# Designing a minibinder against NEURL4

The target is human Neuralized-like protein 4 (NEURL4).

Target sequence: TLEFLENHGKNILLSNGNRTATRVASYNQGIVVINQPLVPQLLVQVRIDFLNRQWTSSLVLGVITCAPERLNFPASACALKRAAWLLRGRGVFHNGLKICEKFGPNLDTCPEGTILGLRLDSSGGLHLHVNGVDQGVAVPDVPQPCHALVDLYGQCEQVTIVNP

Starting binder sequence: SKYRVTIEVEGDPEALKRVALMIRWIAEKLGLKVEIEVKDGKLRITIEGLSEELAKELAEYLKLWAEDWGLKVEVKIEES

Structure prediction before any mutation:
Amino acid sequence: TLEFLENHGKNILLSNGNRTATRVASYNQGIVVINQPLVPQLLVQVRIDFLNRQWTSSLVLGVITCAPERLNFPASACALKRAAWLLRGRGVFHNGLKICEKFGPNLDTCPEGTILGLRLDSSGGLHLHVNGVDQGVAVPDVPQPCHALVDLYGQCEQVTIVNP
Amino acid sequence: SKYRVTIEVEGDPEALKRVALMIRWIAEKLGLKVEIEVKDGKLRITIEGLSEELAKELAEYLKLWAEDWGLKVEVKIEES
Repeated sequence: TLEFLENHGKNILLSNGNRTATRVASYNQGIVVINQPLVPQLLVQVRIDFLNRQWTSSLVLGVITCAPERLNFPASACALKRAAWLLRGRGVFHNGLKICEKFGPNLDTCPEGTILGLRLDSSGGLHLHVNGVDQGVAVPDVPQPCHALVDLYGQCEQVTIVNP
Repeated sequence: SKYRVTIEVEGDPEALKRVALMIRWIAEKLGLKVEIEVKDGKLRITIEGLSEELAKELAEYLKLWAEDWGLKVEVKIEES
């Protein structure tokens, strides 16, 4: 069963059998990681449950390619300079470098109820899904094993894993 | 002024191939001209037309990424 790992950002409270993550303080320290690595044909799906629109930036979604169980997380995912492929706003970032200005919809404008998905294709390409619709390949070759990561940043205060 | 980043990378041939392909993809996405040469088990990548800020950022990024693959790397930034 997909769950968020117990190793997470300091401001995260896990609930609902570790399938729901809530940021309970501040605007950061909200990184969570899915317990199972992505494999071809596994679509990891999370729903945005609660947003606080006073912030201009929202969640970051992506993958890490290092072992997550004992990793020391920074205050925000975008500070990761190694082993990280991230989607923020409309940008794609690898190890802190913005490598694409415009991919898919703007994550900063996704409303509550949006279901965001991540999967690898057979070539190691990372795909974003939004409400069931494949947005295409964000990154063509992500090393495996990798784990899905969500940073409950700014606007985003709660997400839930909605995989069956 | 325009800047050039040159990196030389050596190590496992499969890792070199994957890094080279991804760098071509990244350069295309950023609208940058890249030259990639393979000689004597070394990969030499030259990227031109960079701002000073992007050149520094790209140099650090490429160095750390190559090291994550277990590759030996040397990086040079030049004003061009």

Every structure and every effect on binding described here is a computational prediction, not a measurement.

1. What happens when the starting binder takes W65L+D68E, both in its second helix? The design ranks lower, and the mutations are dropped. Binder Trp65 lies against the target's Trp85 and His94, whereas the smaller leucine keeps only Trp85. Binder Glu68 trades the aspartate's salt bridge with target Arg82 for hydrogen bonds to His94, Asn95 and the backbone of Ala83. Either change could be responsible.

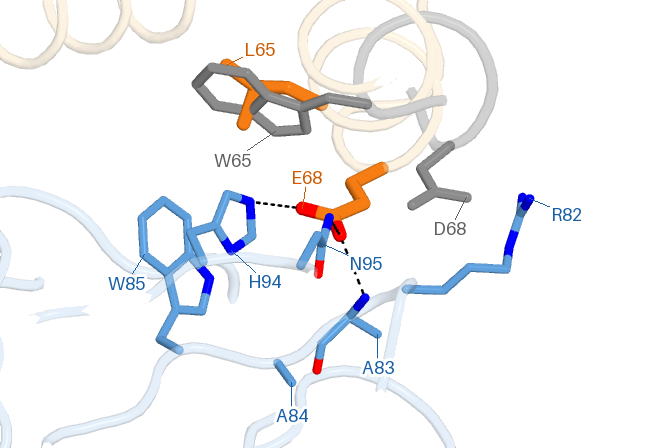
W65L+D68E, with old side chains in gray, new ones in orange and target residues, including Arg82, Trp85, His94 and Asn95, in blue. In every panel, a dashed line is a polar contact in that particular model; some don't hold up in repeat predictions, and the text doesn't count them.

2. How does K29W, in the binder's first helix, compare with the start? It ranks far worse. The original lysine only grazes target Ile99, and with tryptophan the binder cannot be placed reliably on the target. The bulky ring may be hard to accommodate, but there are no dependable contacts to confirm this.

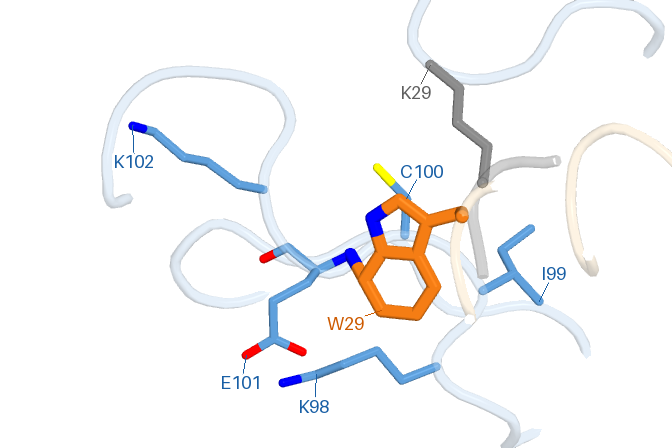
K29W beside the target's stretch from Lys98 to Lys102.

3. What does L30M+W65L do to the starting binder? This design is predicted to bind slightly more weakly and is set aside. Binder Met30 reaches target Leu97 while keeping the leucine's contact with Ile99, and binder Lys29 also settles against Ile99. Binder Leu65, however, merely brushes target His94 and misses Trp85. Losing the tryptophan's broad surface may outweigh the gains.

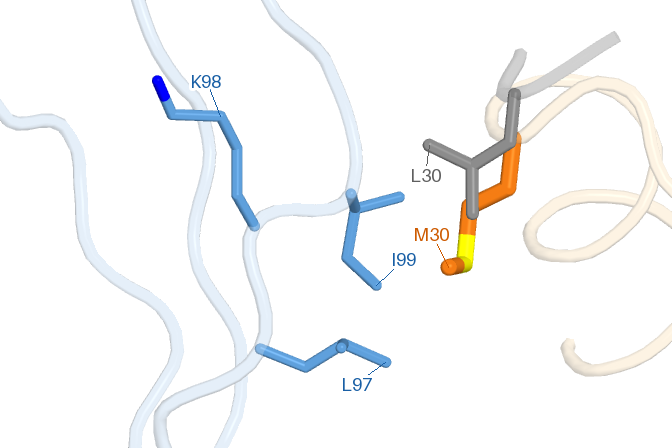
L30M near target Leu97, Lys98 and Ile99.

4. Where does M22L+L30M+D68E stand against the start? It ranks far higher and becomes the best design so far. In the first helix, binder Leu22 meets the same target residues as the methionine: Trp85, Pro140 and Asp141. Binder Met30 again spans target Leu97 and Ile99, and binder Trp25 picks up target Ala138. Binder Glu68 gives up the salt bridge with target Arg82, rests against Ala83 and hydrogen-bonds to its backbone and to Asn95. The less flexible leucine may suit the hydrophobic surface around target Trp85, but no mutation here appears alone, so the credit belongs to the combination.

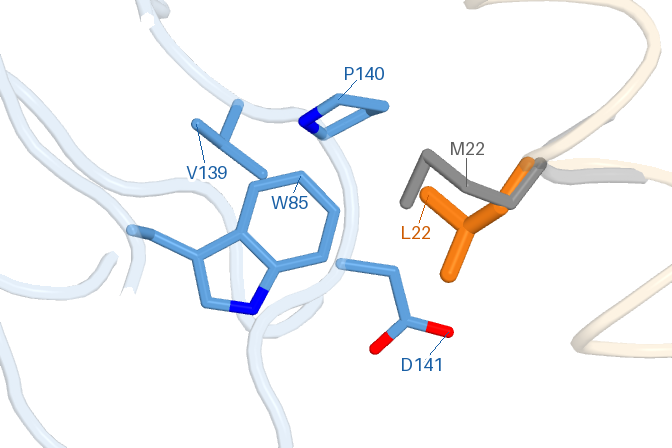
M22L among target Trp85, Val139, Pro140 and Asp141.

5. What comes of adding E14R+R18Y+L21R+L58M+W65L to design 4? The set is expected to enhance affinity and is carried forward. Binder Arg18 loses its salt bridge with target Asp141, but the tyrosine replacing it hydrogen-bonds to that residue's backbone and lies against Asp141 and Pro143. Binder Arg21 takes over the salt bridge from a position where leucine made no lasting contact. Binder Met58 rests on target Leu97, which the leucine only skimmed, and position 14 stays clear of the target. Elsewhere, binder Glu68 gains target Arg82, binder Leu22 loses target Pro140 and Asp141, and binder Trp25 loses target Ala138. Binder Leu65 just grazes target His94 and Asn95, so the new contacts may be compensating for the missing tryptophan.

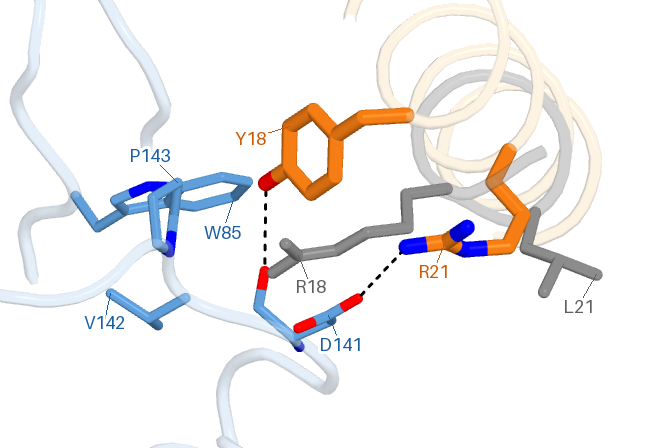
R18Y+L21R with target Trp85, Asp141, Val142 and Pro143.

6. How does design 5 respond to G31R+V34L+K56E? It ranks about the same, and the mutations are not kept. These binder positions lie in a loop, the second strand and the second helix, and none holds a contact with the target before or after. Binder Lys29 comes to rest on target Ile99, with no evident benefit.

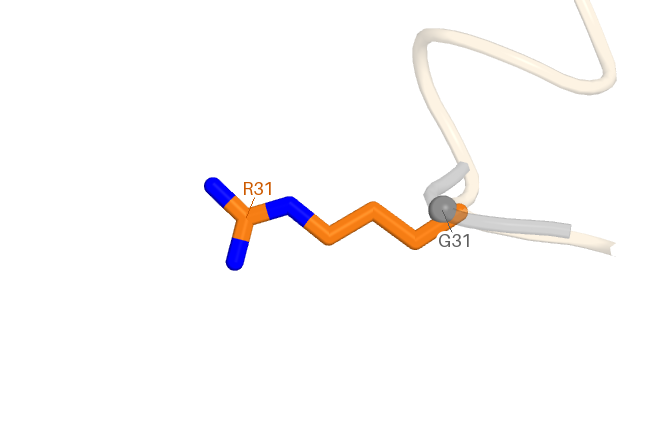
G31R, with no target residue near enough to be drawn.

7. And if design 5 takes R14E+L54M instead? Predicted binding is essentially unchanged, so design 5 stays. Binder position 14 is off the interface with either charge, and Met54, in the second helix, touches target Leu97 as lightly as the leucine does. An added contact between binder Trp25 and target Val139 makes no apparent difference.

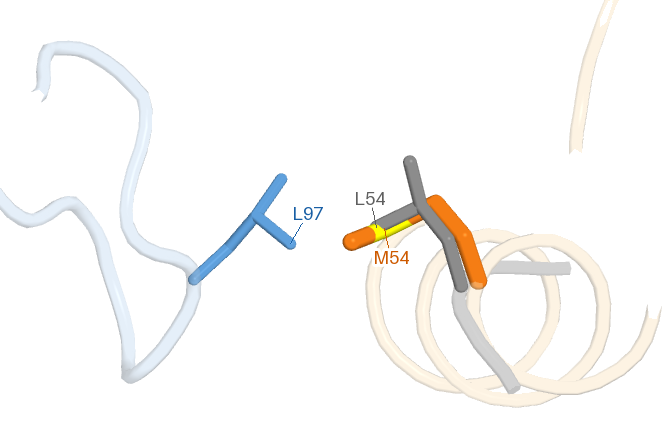
L54M next to target Leu97.

8. What is the effect of M30Y alone? It ranks far lower than the best design so far. Binder Met30 lies against target Ile99, whereas the tyrosine leaves Ile99 and hydrogen-bonds to the backbone of Lys98. Contacts change along the second helix too: binder Glu57 and Met58 lose target Leu97, and binder Tyr61 loses target Asn95 while gaining Ile99. Since leucine and methionine both fit at position 30, the large, rigid ring probably disturbs how the helices sit on this target strand.

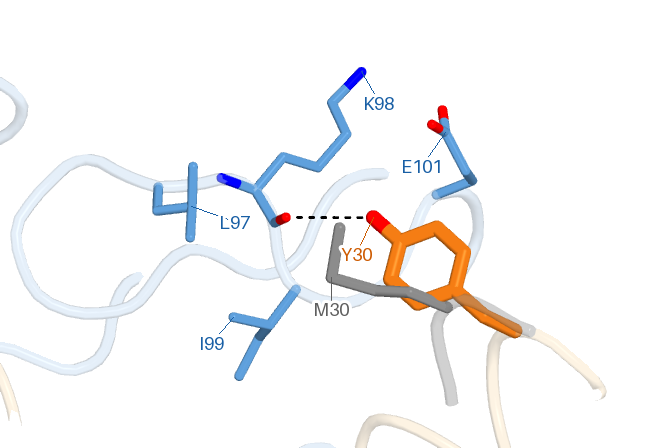
M30Y alongside target Leu97, Lys98, Ile99 and Glu101.

9. How does E79L, in the binder's fourth strand, fare? It ranks about level with design 5 and is left behind. Neither the charged glutamate nor the hydrophobic leucine makes a lasting contact with the target, which is consistent with the result.

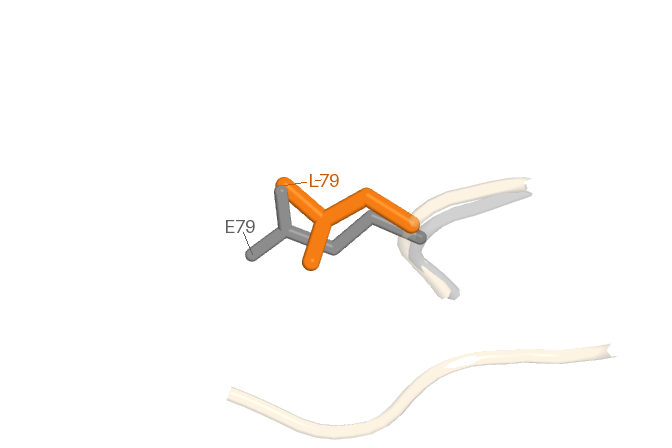
E79L, with no target residue within drawing distance.

10. What follows from putting R14E+G31R+E79V into design 5? The result is predicted to bind more tightly and becomes the best design so far, with the original glutamate back at position 14. None of these positions engages the target before or after. Binder Trp25 gains target Val139, but it does so in design 7 as well, so the contacts do not explain the improvement.

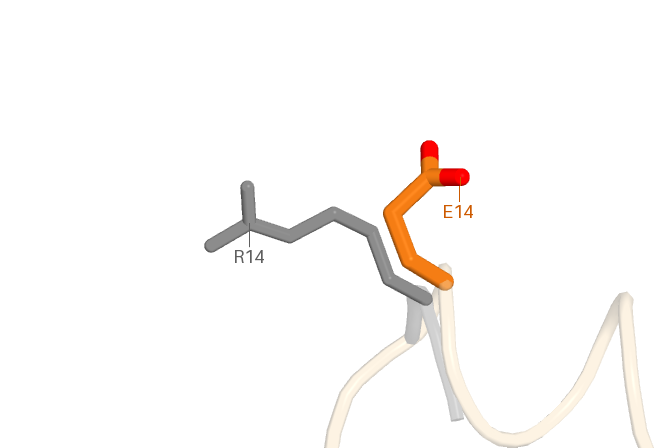
R14E, with no target residue close enough to appear.

11. Where does W25V+L65N leave design 10? It ranks far worse, and both mutations are discarded. Beforehand, binder Trp25 covers target Ile99, Val139 and Pro140, while binder Leu65 only skims target His94 and Asn95. Afterwards, no reliable bound arrangement emerges. Removing the large hydrophobic ring is a plausible cause, although the polar asparagine may contribute.

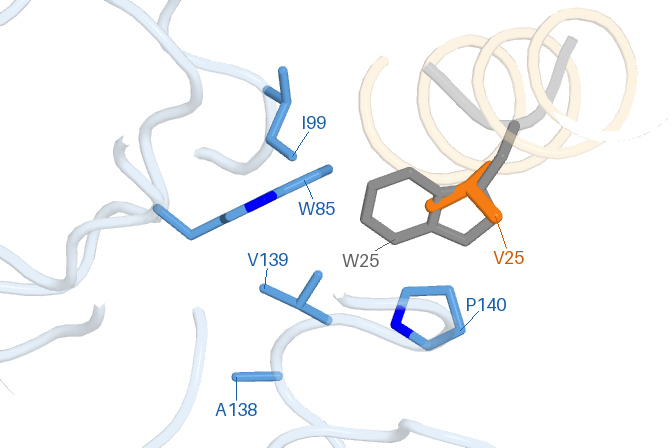
W25V with target Trp85, Ile99, Ala138, Val139 and Pro140.

12. What does L32I+V34L+I47L+K63E+S80K do to design 10? It ranks slightly better, and the whole set is kept. The mutations are spread over the binder's loops, strands and second helix, and neither the old nor the new side chains hold on to the target. Binder Lys29 gains target Ile99, as it does without benefit in design 6, so the contacts leave this small gain unexplained.

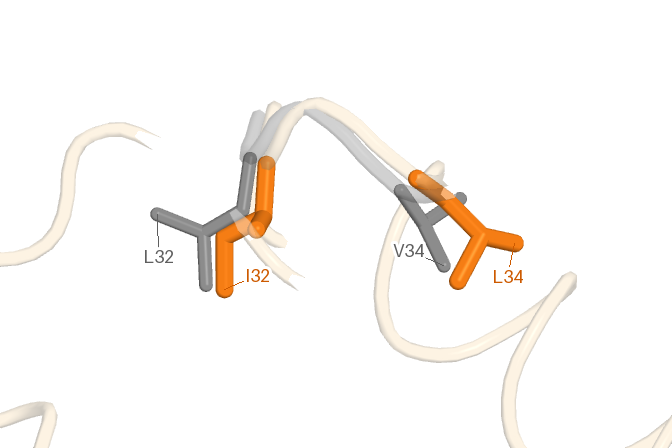
L32I+V34L, with no target residue near enough to be shown.

13. How does W25Y compare with design 12? Expected affinity stays about the same, and the tryptophan is retained. Binder Trp25 lies against target Trp85, Ile99, Val139 and Pro140. The tyrosine keeps only Pro140, and binder Lys29 loses target Ile99. The tryptophan's full reach therefore seems dispensable, at least when another aromatic ring takes its place.

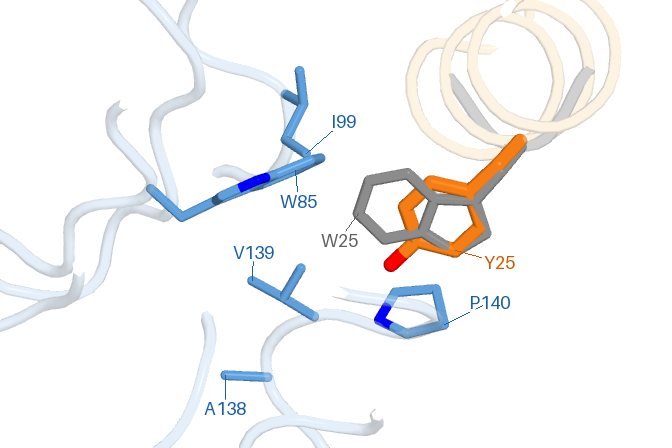
W25Y near target Trp85, Ile99, Val139 and Pro140.

14. What happens when design 12 takes W25V+I26W, both in the first helix? It is predicted to bind far more weakly and is not kept. Binder Val25 touches only target Pro140, and binder Trp26 meets target Ile99 as the isoleucine does. Binder Met30 gains target Lys98, but binder Lys29 loses target Ile99, and binder Glu68 no longer rests against target Arg82 and Ala83. Tyrosine at position 25 also keeps only Pro140 without harm, so the cause may be valine's small size, the added bulk at position 26 shifting the binder, or both.

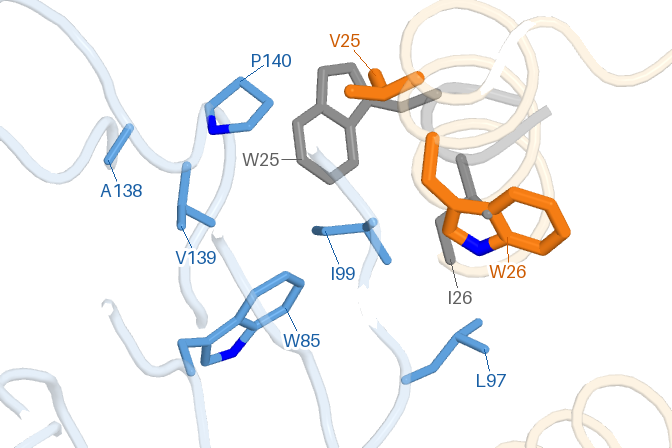
W25V+I26W with target Trp85, Leu97, Ile99, Val139 and Pro140.

The best design overall is design 12, which ranks far higher than the start and has a confidently predicted interface. It accumulates the mutations of designs 4, 5, 10 and 12, with position 14 returned to glutamate.

Final binder sequence: SKYRVTIEVEGDPEALKYVARLIRWIAEKMRIKLEIEVKDGKLRITLEGLSEELAKEMAEYLELLAEEWGLKVEVKIEVK

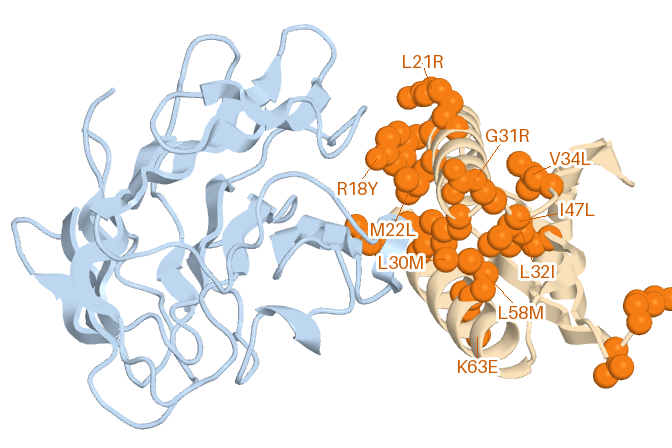
The whole final complex, with the target in pale blue, the binder in pale orange and side chains that differ from the start as orange spheres.

For this target, the predictions favor a pair of helices presenting hydrophobic side chains flanked by polar ones. On the binder's first helix, Leu22 meets target Trp85, an aromatic residue at position 25 covers target Pro140, and Ile26, Lys29 and Met30 gather around target Ile99. Binder Tyr18 and Arg21, favored as part of a larger set, engage the backbone and the charge of target Asp141, respectively.

On the second helix, binder Glu57 and Met58 lie against target Leu97, and binder Glu68 hydrogen-bonds to target Ala83 and Asn95. Binder Tyr61 hydrogen-bonds to target His94, and binder Trp69 rests on target Pro143, though neither is varied here. Leucine is tolerated at binder position 65 in the final combination, with no evidence that it helps.

The predictions argue against tryptophan at binder position 29, tyrosine at 30, and valine at 25 paired with either Trp26 or Asn65. They favor keeping a ring at position 25 and nonaromatic side chains at positions 26, 29 and 30, where the first helix meets the target's Ile99.